Designing a minibinder against heme oxygenase 1

The binder covers a mostly helical surface of heme oxygenase 1 from Synechocystis sp., where nonpolar patches of leucine, isoleucine, methionine and phenylalanine lie among lysines, arginines and asparagines, and a short glycine-rich loop adds to the site.

The target sequence: MSVNLASQLREGTKKSHSMAENVGFVKCFLKGVVEKNSYRKLVGNLYFVYSAMEEEMAKFKDHPILSHIYFPELNRKQSLEQDLQFYYGSNWRQEVKISAAGQAYVDRVRQVAATAPELLVAHSYTRYLGDLSGGQILKKIAQNAMNLHDGGTAFYEFADIDDEKAFKNTYRQAMNDLPIDQATAERIVDEANDAFAMNMKMFNELEGNLIKAIGIMVFNSLTRRRSQGSTEVGLATSEG

The starting binder, with 64 residues and three helices: MEKTAEEELVELFSKFLKKYHPDVVDNPEEVKGAIEYILGMFGPDPDEDSYEEFIEILEEILNE

Here is the predicted structure of the unmutated complex.
Amino acid sequence: MSVNLASQLREGTKKSHSMAENVGFVKCFLKGVVEKNSYRKLVGNLYFVYSAMEEEMAKFKDHPILSHIYFPELNRKQSLEQDLQFYYGSNWRQEVKISAAGQAYVDRVRQVAATAPELLVAHSYTRYLGDLSGGQILKKIAQNAMNLHDGGTAFYEFADIDDEKAFKNTYRQAMNDLPIDQATAERIVDEANDAFAMNMKMFNELEGNLIKAIGIMVFNSLTRRRSQGSTEVGLATSEG
Amino acid sequence: MEKTAEEELVELFSKFLKKYHPDVVDNPEEVKGAIEYILGMFGPDPDEDSYEEFIEILEEILNE
């Protein structure tokens, strides 16, 4: 008894798809105006979210529903640990902090696992399917934006997947083959919409952090310039 | 002659990459993948409205 879950997720989450509340982040990232100390906070939140989801999925690897979509090749935890070590150094476990939006997301994943583990399909869908779209250009954009030479971009790669497009098709087929009824499919779609909302809140936090960091840099530049009294030589134009 | 929003976005993103990230290989398949990855941050199954939102962002960037 199969439902077309891939189609229901696509159709049922359409209204949750919006860049409008995160336009500032998207512009900053694409134009290469991204600051390392702000970016690593997003990496930290992703580490906590993916770690929680991947830990719970592993506990349910033999579950009658979740076993069909359990693919450890998708695990992001190790790549995120490599990136956190790059951004924070060897003491990263003591230094990385989860944000309020990140904690809310982790809490929901843990609650789902404890009370309705079949809904973990929604979180797996929300995190991984976009990740499988091929991150090589995004890796280059991030490297250019933050002047990275030797790391910080492990998250954009799947070390254990040779063909991400083929794997994306395998994943969609696994969703359609889940042994679930229509009522369960509808609950999974509802949970996926909640996952998108929590994800957008995490990106909202990053955008706010980037705006503050850019504003502080502009303020410091103007203050140093005014302190030195350069009113007639070269104008004080902001640089982001 | 009518391009889909997706086709217009691919062309526009390629133009953006040539201007802002000229060191990136201009492979059409990788360009499509990057578009899907960026839109996938906000949901893995983008639609016509998502493509149009991204077009507006790119047009603003390219007109600066």

The binder's first helix rests on target Leu30 and Ile137, its second runs past target Leu138 and Phe203, and its third covers the stretch from target Ser18 to Lys31. Each step mutates the baseline, meaning the best design so far. Every structure and effect described here comes from a computed prediction of the interface, and none is measured.

The first step, Gly40Thr in the second helix, makes no appreciable difference to predicted complex formation. Glycine only grazes target Gly130, and threonine brushes Leu129, Gly130, Ser133 and Phe196 just as lightly. There seems to be room for a small side chain but little reward, so Gly40 stays.

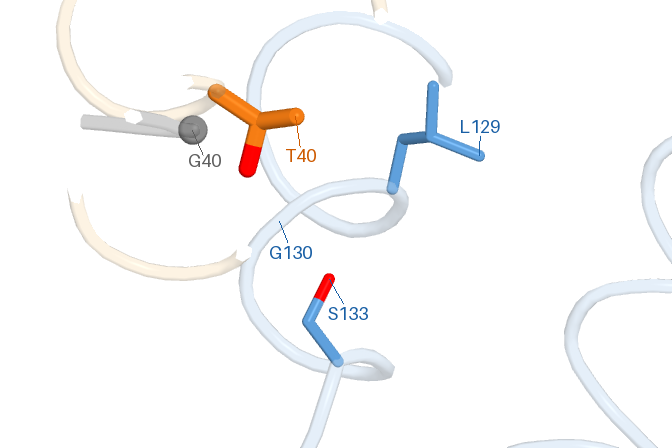
Gly40Thr beside target Leu129, Gly130 and Ser133, with the old residue in gray, the new one in orange and the target's residues in blue. Only one of the repeated predictions is pictured each time, with dashes for its possible hydrogen bonds; the text counts only contacts that most of the models share.

With Met41Val, the binder is predicted to rank slightly above the baseline. Either residue lies against target Phe203 and hydrogen bonds through its backbone to target Asn199, so these contacts do not explain the small gain. Val41 is carried forward.

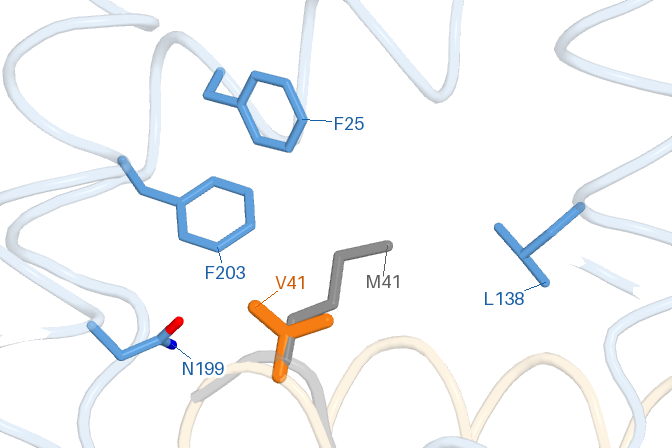
Met41Val with target Phe25, Leu138, Asn199 and Phe203.

Val24Asp, in the loop after the first helix, gives a worse predicted binder. Valine lies against target Ile137 and Lys140. Aspartate keeps Lys140 but leaves Ile137, and its new hydrogen bond to target Asn144 comes as binder Asp23 loses its own. Giving up nonpolar contact for a relocated hydrogen bond is probably a poor trade.

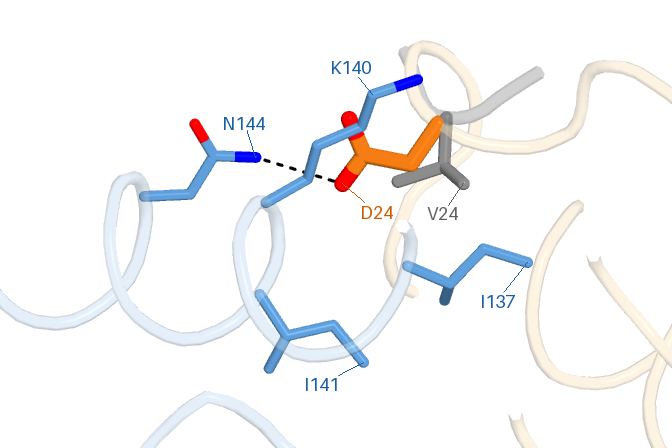
Val24Asp with target Ile137, Lys140, Ile141 and Asn144.

For His21Leu, in the same loop, the predicted consequence is a large loss in complex formation. Histidine hydrogen bonds to the backbone of target Leu30 and to Asn144 while resting on Ile141. A leucine side chain cannot form such bonds, which may explain the loss, but the mutant's placement is too uncertain for its contacts to be read.

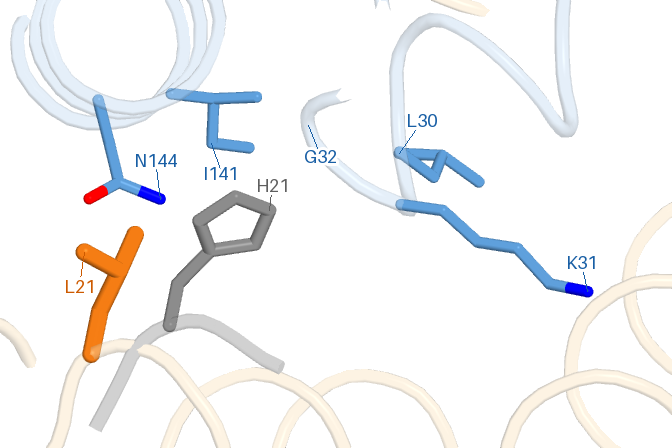
His21Leu with target Leu30, Lys31, Ile141 and Asn144.

With Glu53Ile, in the third helix, the binder is expected to rank below the baseline. Glutamate hydrogen bonds to target Ser18 and the backbone of Met19 and Ala20, whereas isoleucine merely leans on Ser16 and Met19. Exposed backbone amides suit a carboxylate, and a hydrocarbon presumably leaves them without a partner.

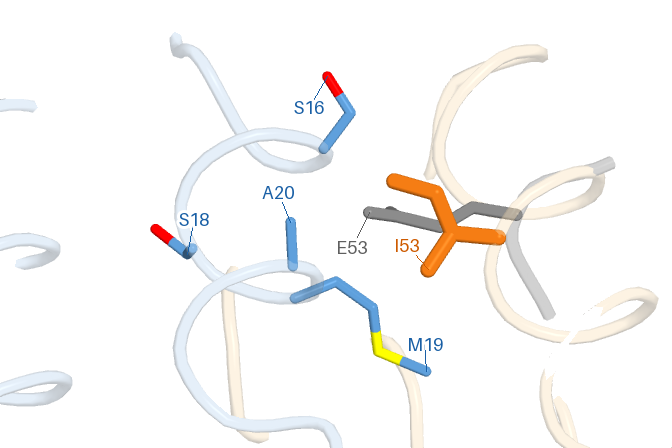
Glu53Ile with target Ser16, Ser18, Met19 and Ala20.

Pro44Gly, in the loop after the second helix, yields a better predicted binder. Proline sits against target Tyr125, Leu129 and Phe196, while glycine only skims these and His17, and binder Asp45 loses its hydrogen bond to target Tyr125. Since contact shrinks, the benefit may come from a freer backbone that lets the loop settle. Gly44 joins Val41 in the baseline.

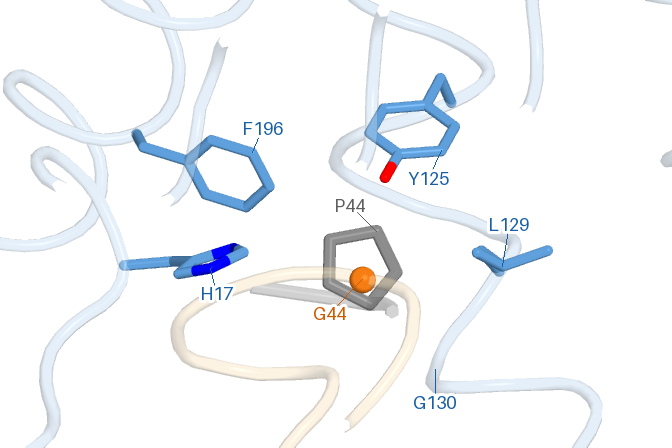
Pro44Gly with target His17, Tyr125, Leu129 and Phe196.

Gly40Thr, tried on this new baseline, leaves predicted complex formation about the same. Threonine now makes firmer contact with target Leu129 and Gly130, where glycine hardly reaches the surface. Added contact is not automatically an improvement, and Gly40 remains.

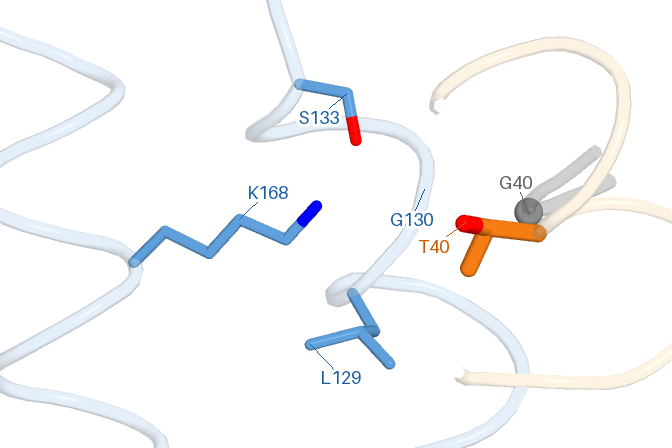
Gly40Thr with target Leu129, Gly130, Ser133 and Lys168.

With Asp45Pro, the binder is predicted to fall far below the baseline. This loop aspartate forms a salt bridge with target Arg172 and lies against Arg10 and Leu129. Proline instead meets target Thr13, Lys14 and His17, and the binder's first helix loses contacts at target Leu30 and Lys31. The missing charge and the stiffer backbone could both contribute.

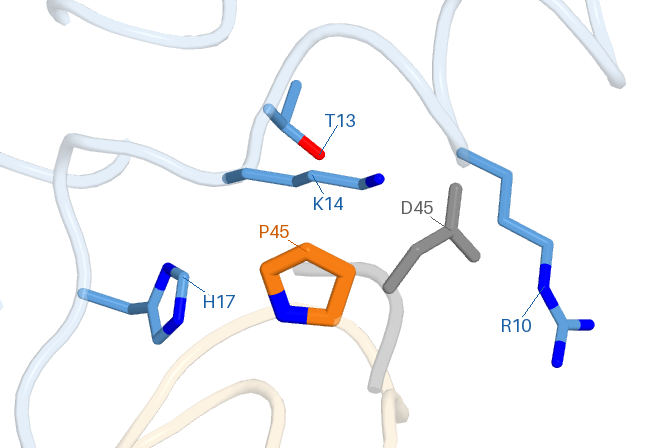
Asp45Pro with target Arg10, Thr13, Lys14 and His17, the old binder superimposed on the new pose.

Glu64Tyr, at the binder's C terminus, brings no real change in predicted binding and is not kept. The salt bridge to target Lys31 disappears, and tyrosine finds no lasting partner. An ion pair at a chain end, where helices often fray, is probably worth little.

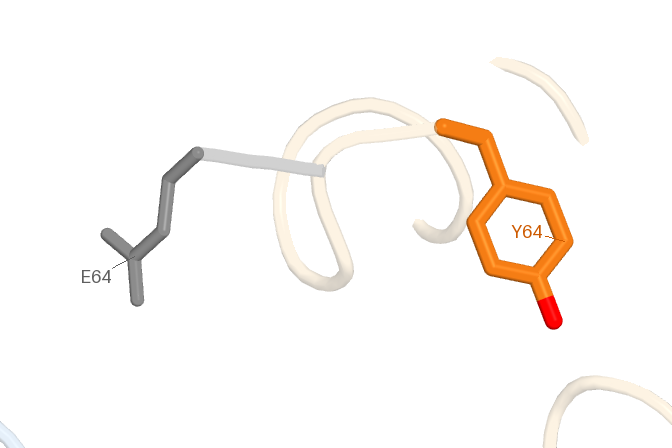
Glu64Tyr, with the old binder superimposed on the new pose and no target residue near enough to draw.

Phe54Leu, in the third helix, makes little difference to modelled complex formation. Phenylalanine touches target Met19 and Leu30, while leucine reaches only Met19. The ring's extra reach appears dispensable, but with nothing gained, Phe54 stays.

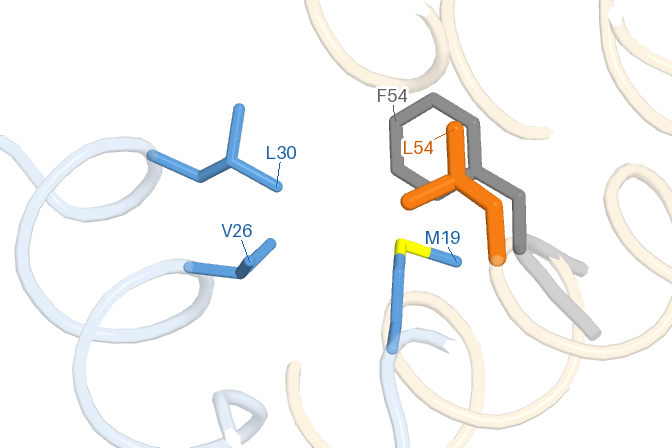
Phe54Leu with target Met19, Val26 and Leu30.

With Gly43Pro, just after the second helix, the binder is expected to rank far below the baseline. Proline retains the backbone hydrogen bond to target His17 and adds packing against His17 and Met19, yet binder Phe13 and Tyr20 lose their contacts with target Leu30 and Lys31. Glycine permits backbone angles that proline forbids, so a strained turn may disturb the fit farther away.

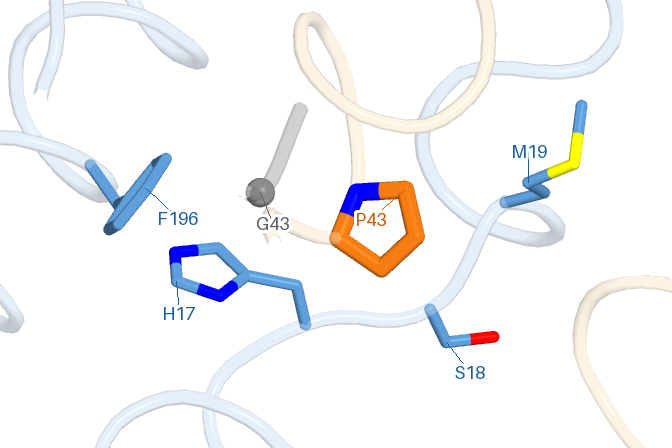
Gly43Pro with target His17, Ser18, Met19 and Phe196.

Tyr37Gln, in the second helix, gives a worse predicted binder. Tyrosine spans target Gly130, Asp131, Gly135, Leu138 and Tyr156. Glutamine keeps Leu138 and gains contact and a backbone hydrogen bond with target Ser133, but gives up the rest. Its polar amide is probably a poor substitute for nonpolar surface here.

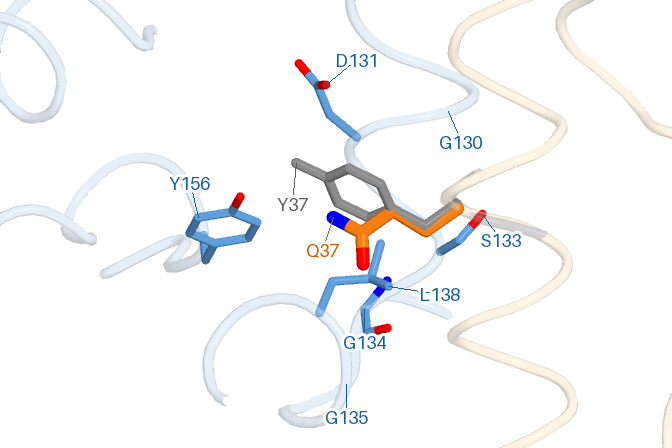
Tyr37Gln with target Gly130, Asp131, Ser133, Gly135, Leu138 and Tyr156.

For Asp45Trp, the computed consequence is a large loss in complex formation. Tryptophan spreads over target Arg10, Thr13, Tyr125, Leu129 and Phe196, but the salt bridge to Arg172 is gone. Since two very different replacements both fare badly, the small acidic side chain itself seems to matter.

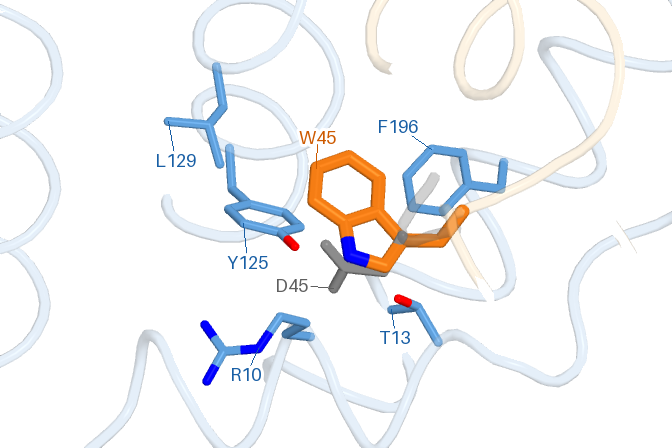
Asp45Trp with target Arg10, Thr13, Tyr125, Leu129 and Phe196, the old binder superimposed on the new pose.

With Val41Met, a return to the starting residue, the binder is predicted to rank alongside the baseline. The contact with target Phe203 and the backbone hydrogen bond to Asn199 again persist. Val41 is retained, although its earlier slight edge is not evident now that Gly44 is present.

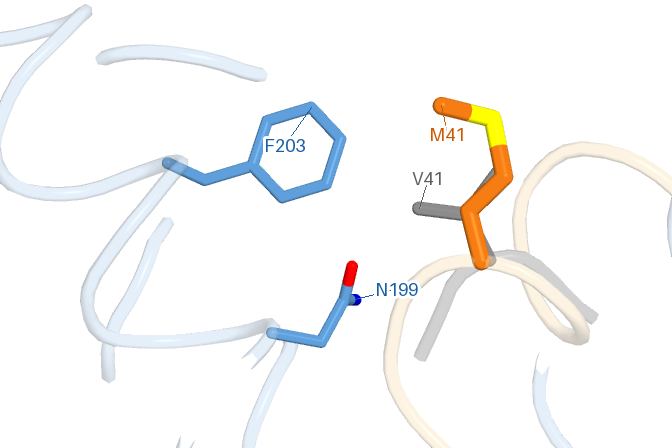
Val41Met with target Asn199 and Phe203.

Tyr37Met makes a better predicted binder. Methionine keeps target Leu138 and Tyr156 while releasing Gly130, Asp131 and Gly135, and binder Ala34 now reaches target Leu138 too. Taken with the glutamine result, this suggests that the site favors a flexible nonpolar chain and does not need a ring. Met37 enters the baseline.

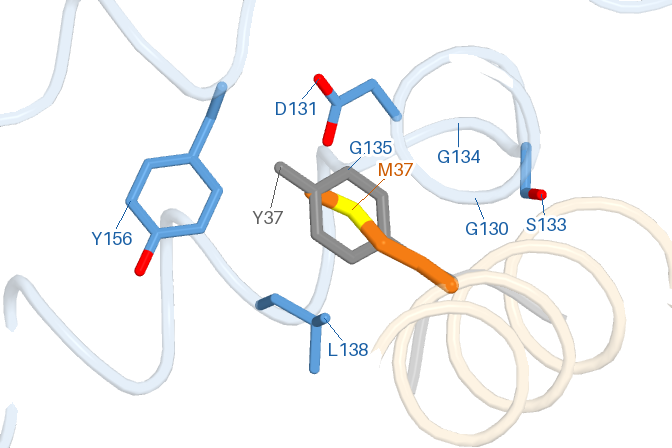
Tyr37Met with target Gly130, Asp131, Gly135, Leu138 and Tyr156.

Leu39Tyr, also in the second helix, causes a large loss in predicted complex formation. Both side chains rest on target Met19. Elsewhere, binder Asp47 comes close to the like charge of target Glu11, and binder Val24 and Ile57 lose touch with target Lys140 and Val23, respectively. The larger ring may shift the binder, though the contacts explain so large a drop only in part.

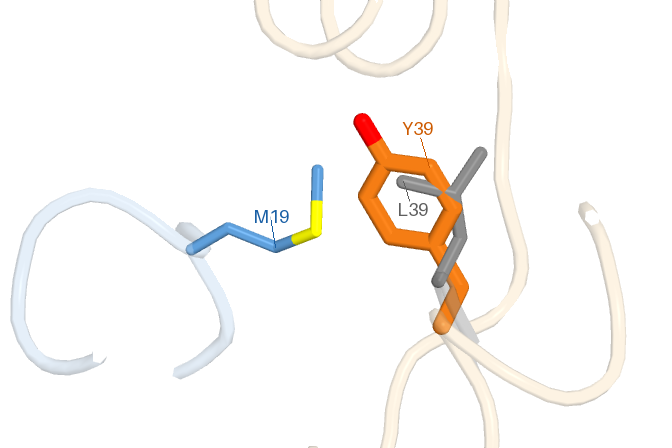
Leu39Tyr with target Met19.

With Asp47Asn, in the loop before the third helix, the binder is expected to rank below the baseline. Aspartate forms a salt bridge with target Lys14, whereas asparagine makes only glancing contact with Arg10 and Lys14. The two side chains are almost the same shape, so charge is the likely cause.

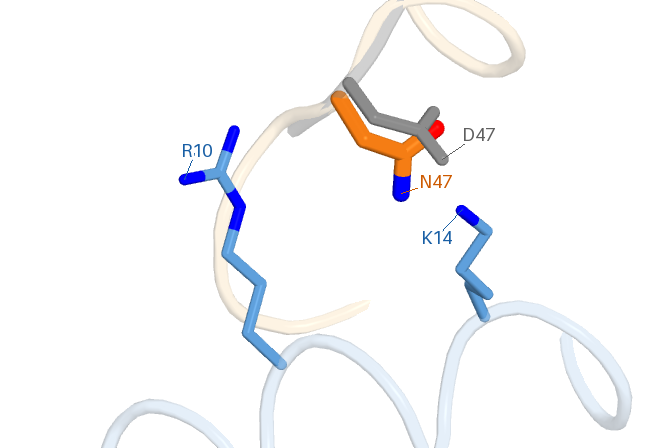
Asp47Asn with target Arg10 and Lys14.

Asp26Pro, in the loop before the second helix, leaves predicted binding essentially unchanged. Proline settles against target Ile137, which aspartate scarcely reaches. That isoleucine is already covered by other binder residues, so more packing may add little, and Asp26 stays.

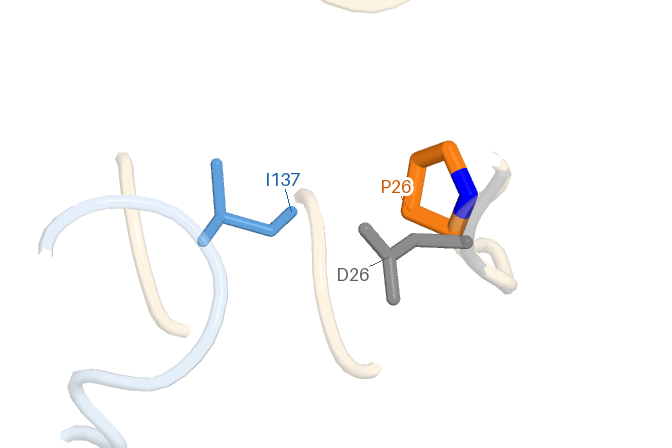
Asp26Pro with target Ile137.

The best design overall is Tyr37Met/Met41Val/Pro44Gly. It is predicted to be a far better binder than the start, and its interface is modelled with confidence.

Its sequence: MEKTAEEELVELFSKFLKKYHPDVVDNPEEVKGAIEMILGVFGGDPDEDSYEEFIEILEEILNE

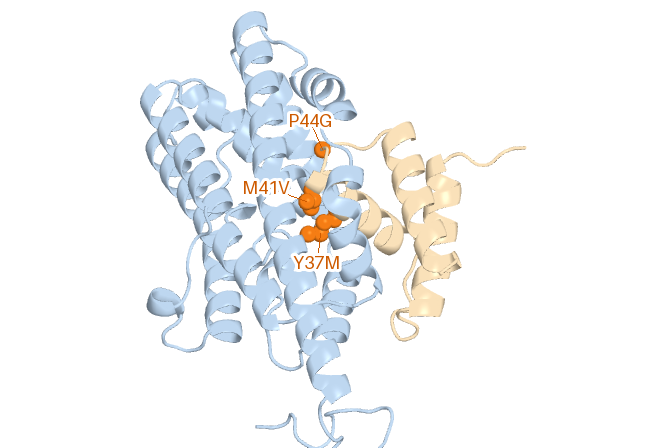
The whole final complex, with the target in pale blue, the binder in pale orange and Tyr37Met/Met41Val/Pro44Gly as orange spheres.

The predictions favor a binder that keeps its polar anchors: His21 against the backbone of target Leu30, Glu53 against target Ser18 to Ala20, and the acidic Asp45 and Asp47 facing target Arg172 and Lys14. Between these, they favor nonpolar side chains of moderate size: Val24 on target Ile137, Met37 on target Leu138 and Tyr156, Leu39 on target Met19, and valine or methionine at binder position 41 on target Phe203. Glycine is preferred to proline at binder positions 43 and 44, while positions 26, 40, 54 and 64 tolerate the replacements tried. Binder Phe13, Phe16, Leu17, Ile38, Phe42, Ile57 and Ile61 supply further modelled packing, though their importance is untested.

The predictions argue against removing the charge from binder positions 45 and 47, placing proline at 43 to 45, replacing 21 or 53 with a hydrocarbon, putting aspartate at 24 or glutamine at 37, and introducing large aromatic rings at 39 or 45. On this surface, they reward matched chemistry more reliably than added contact.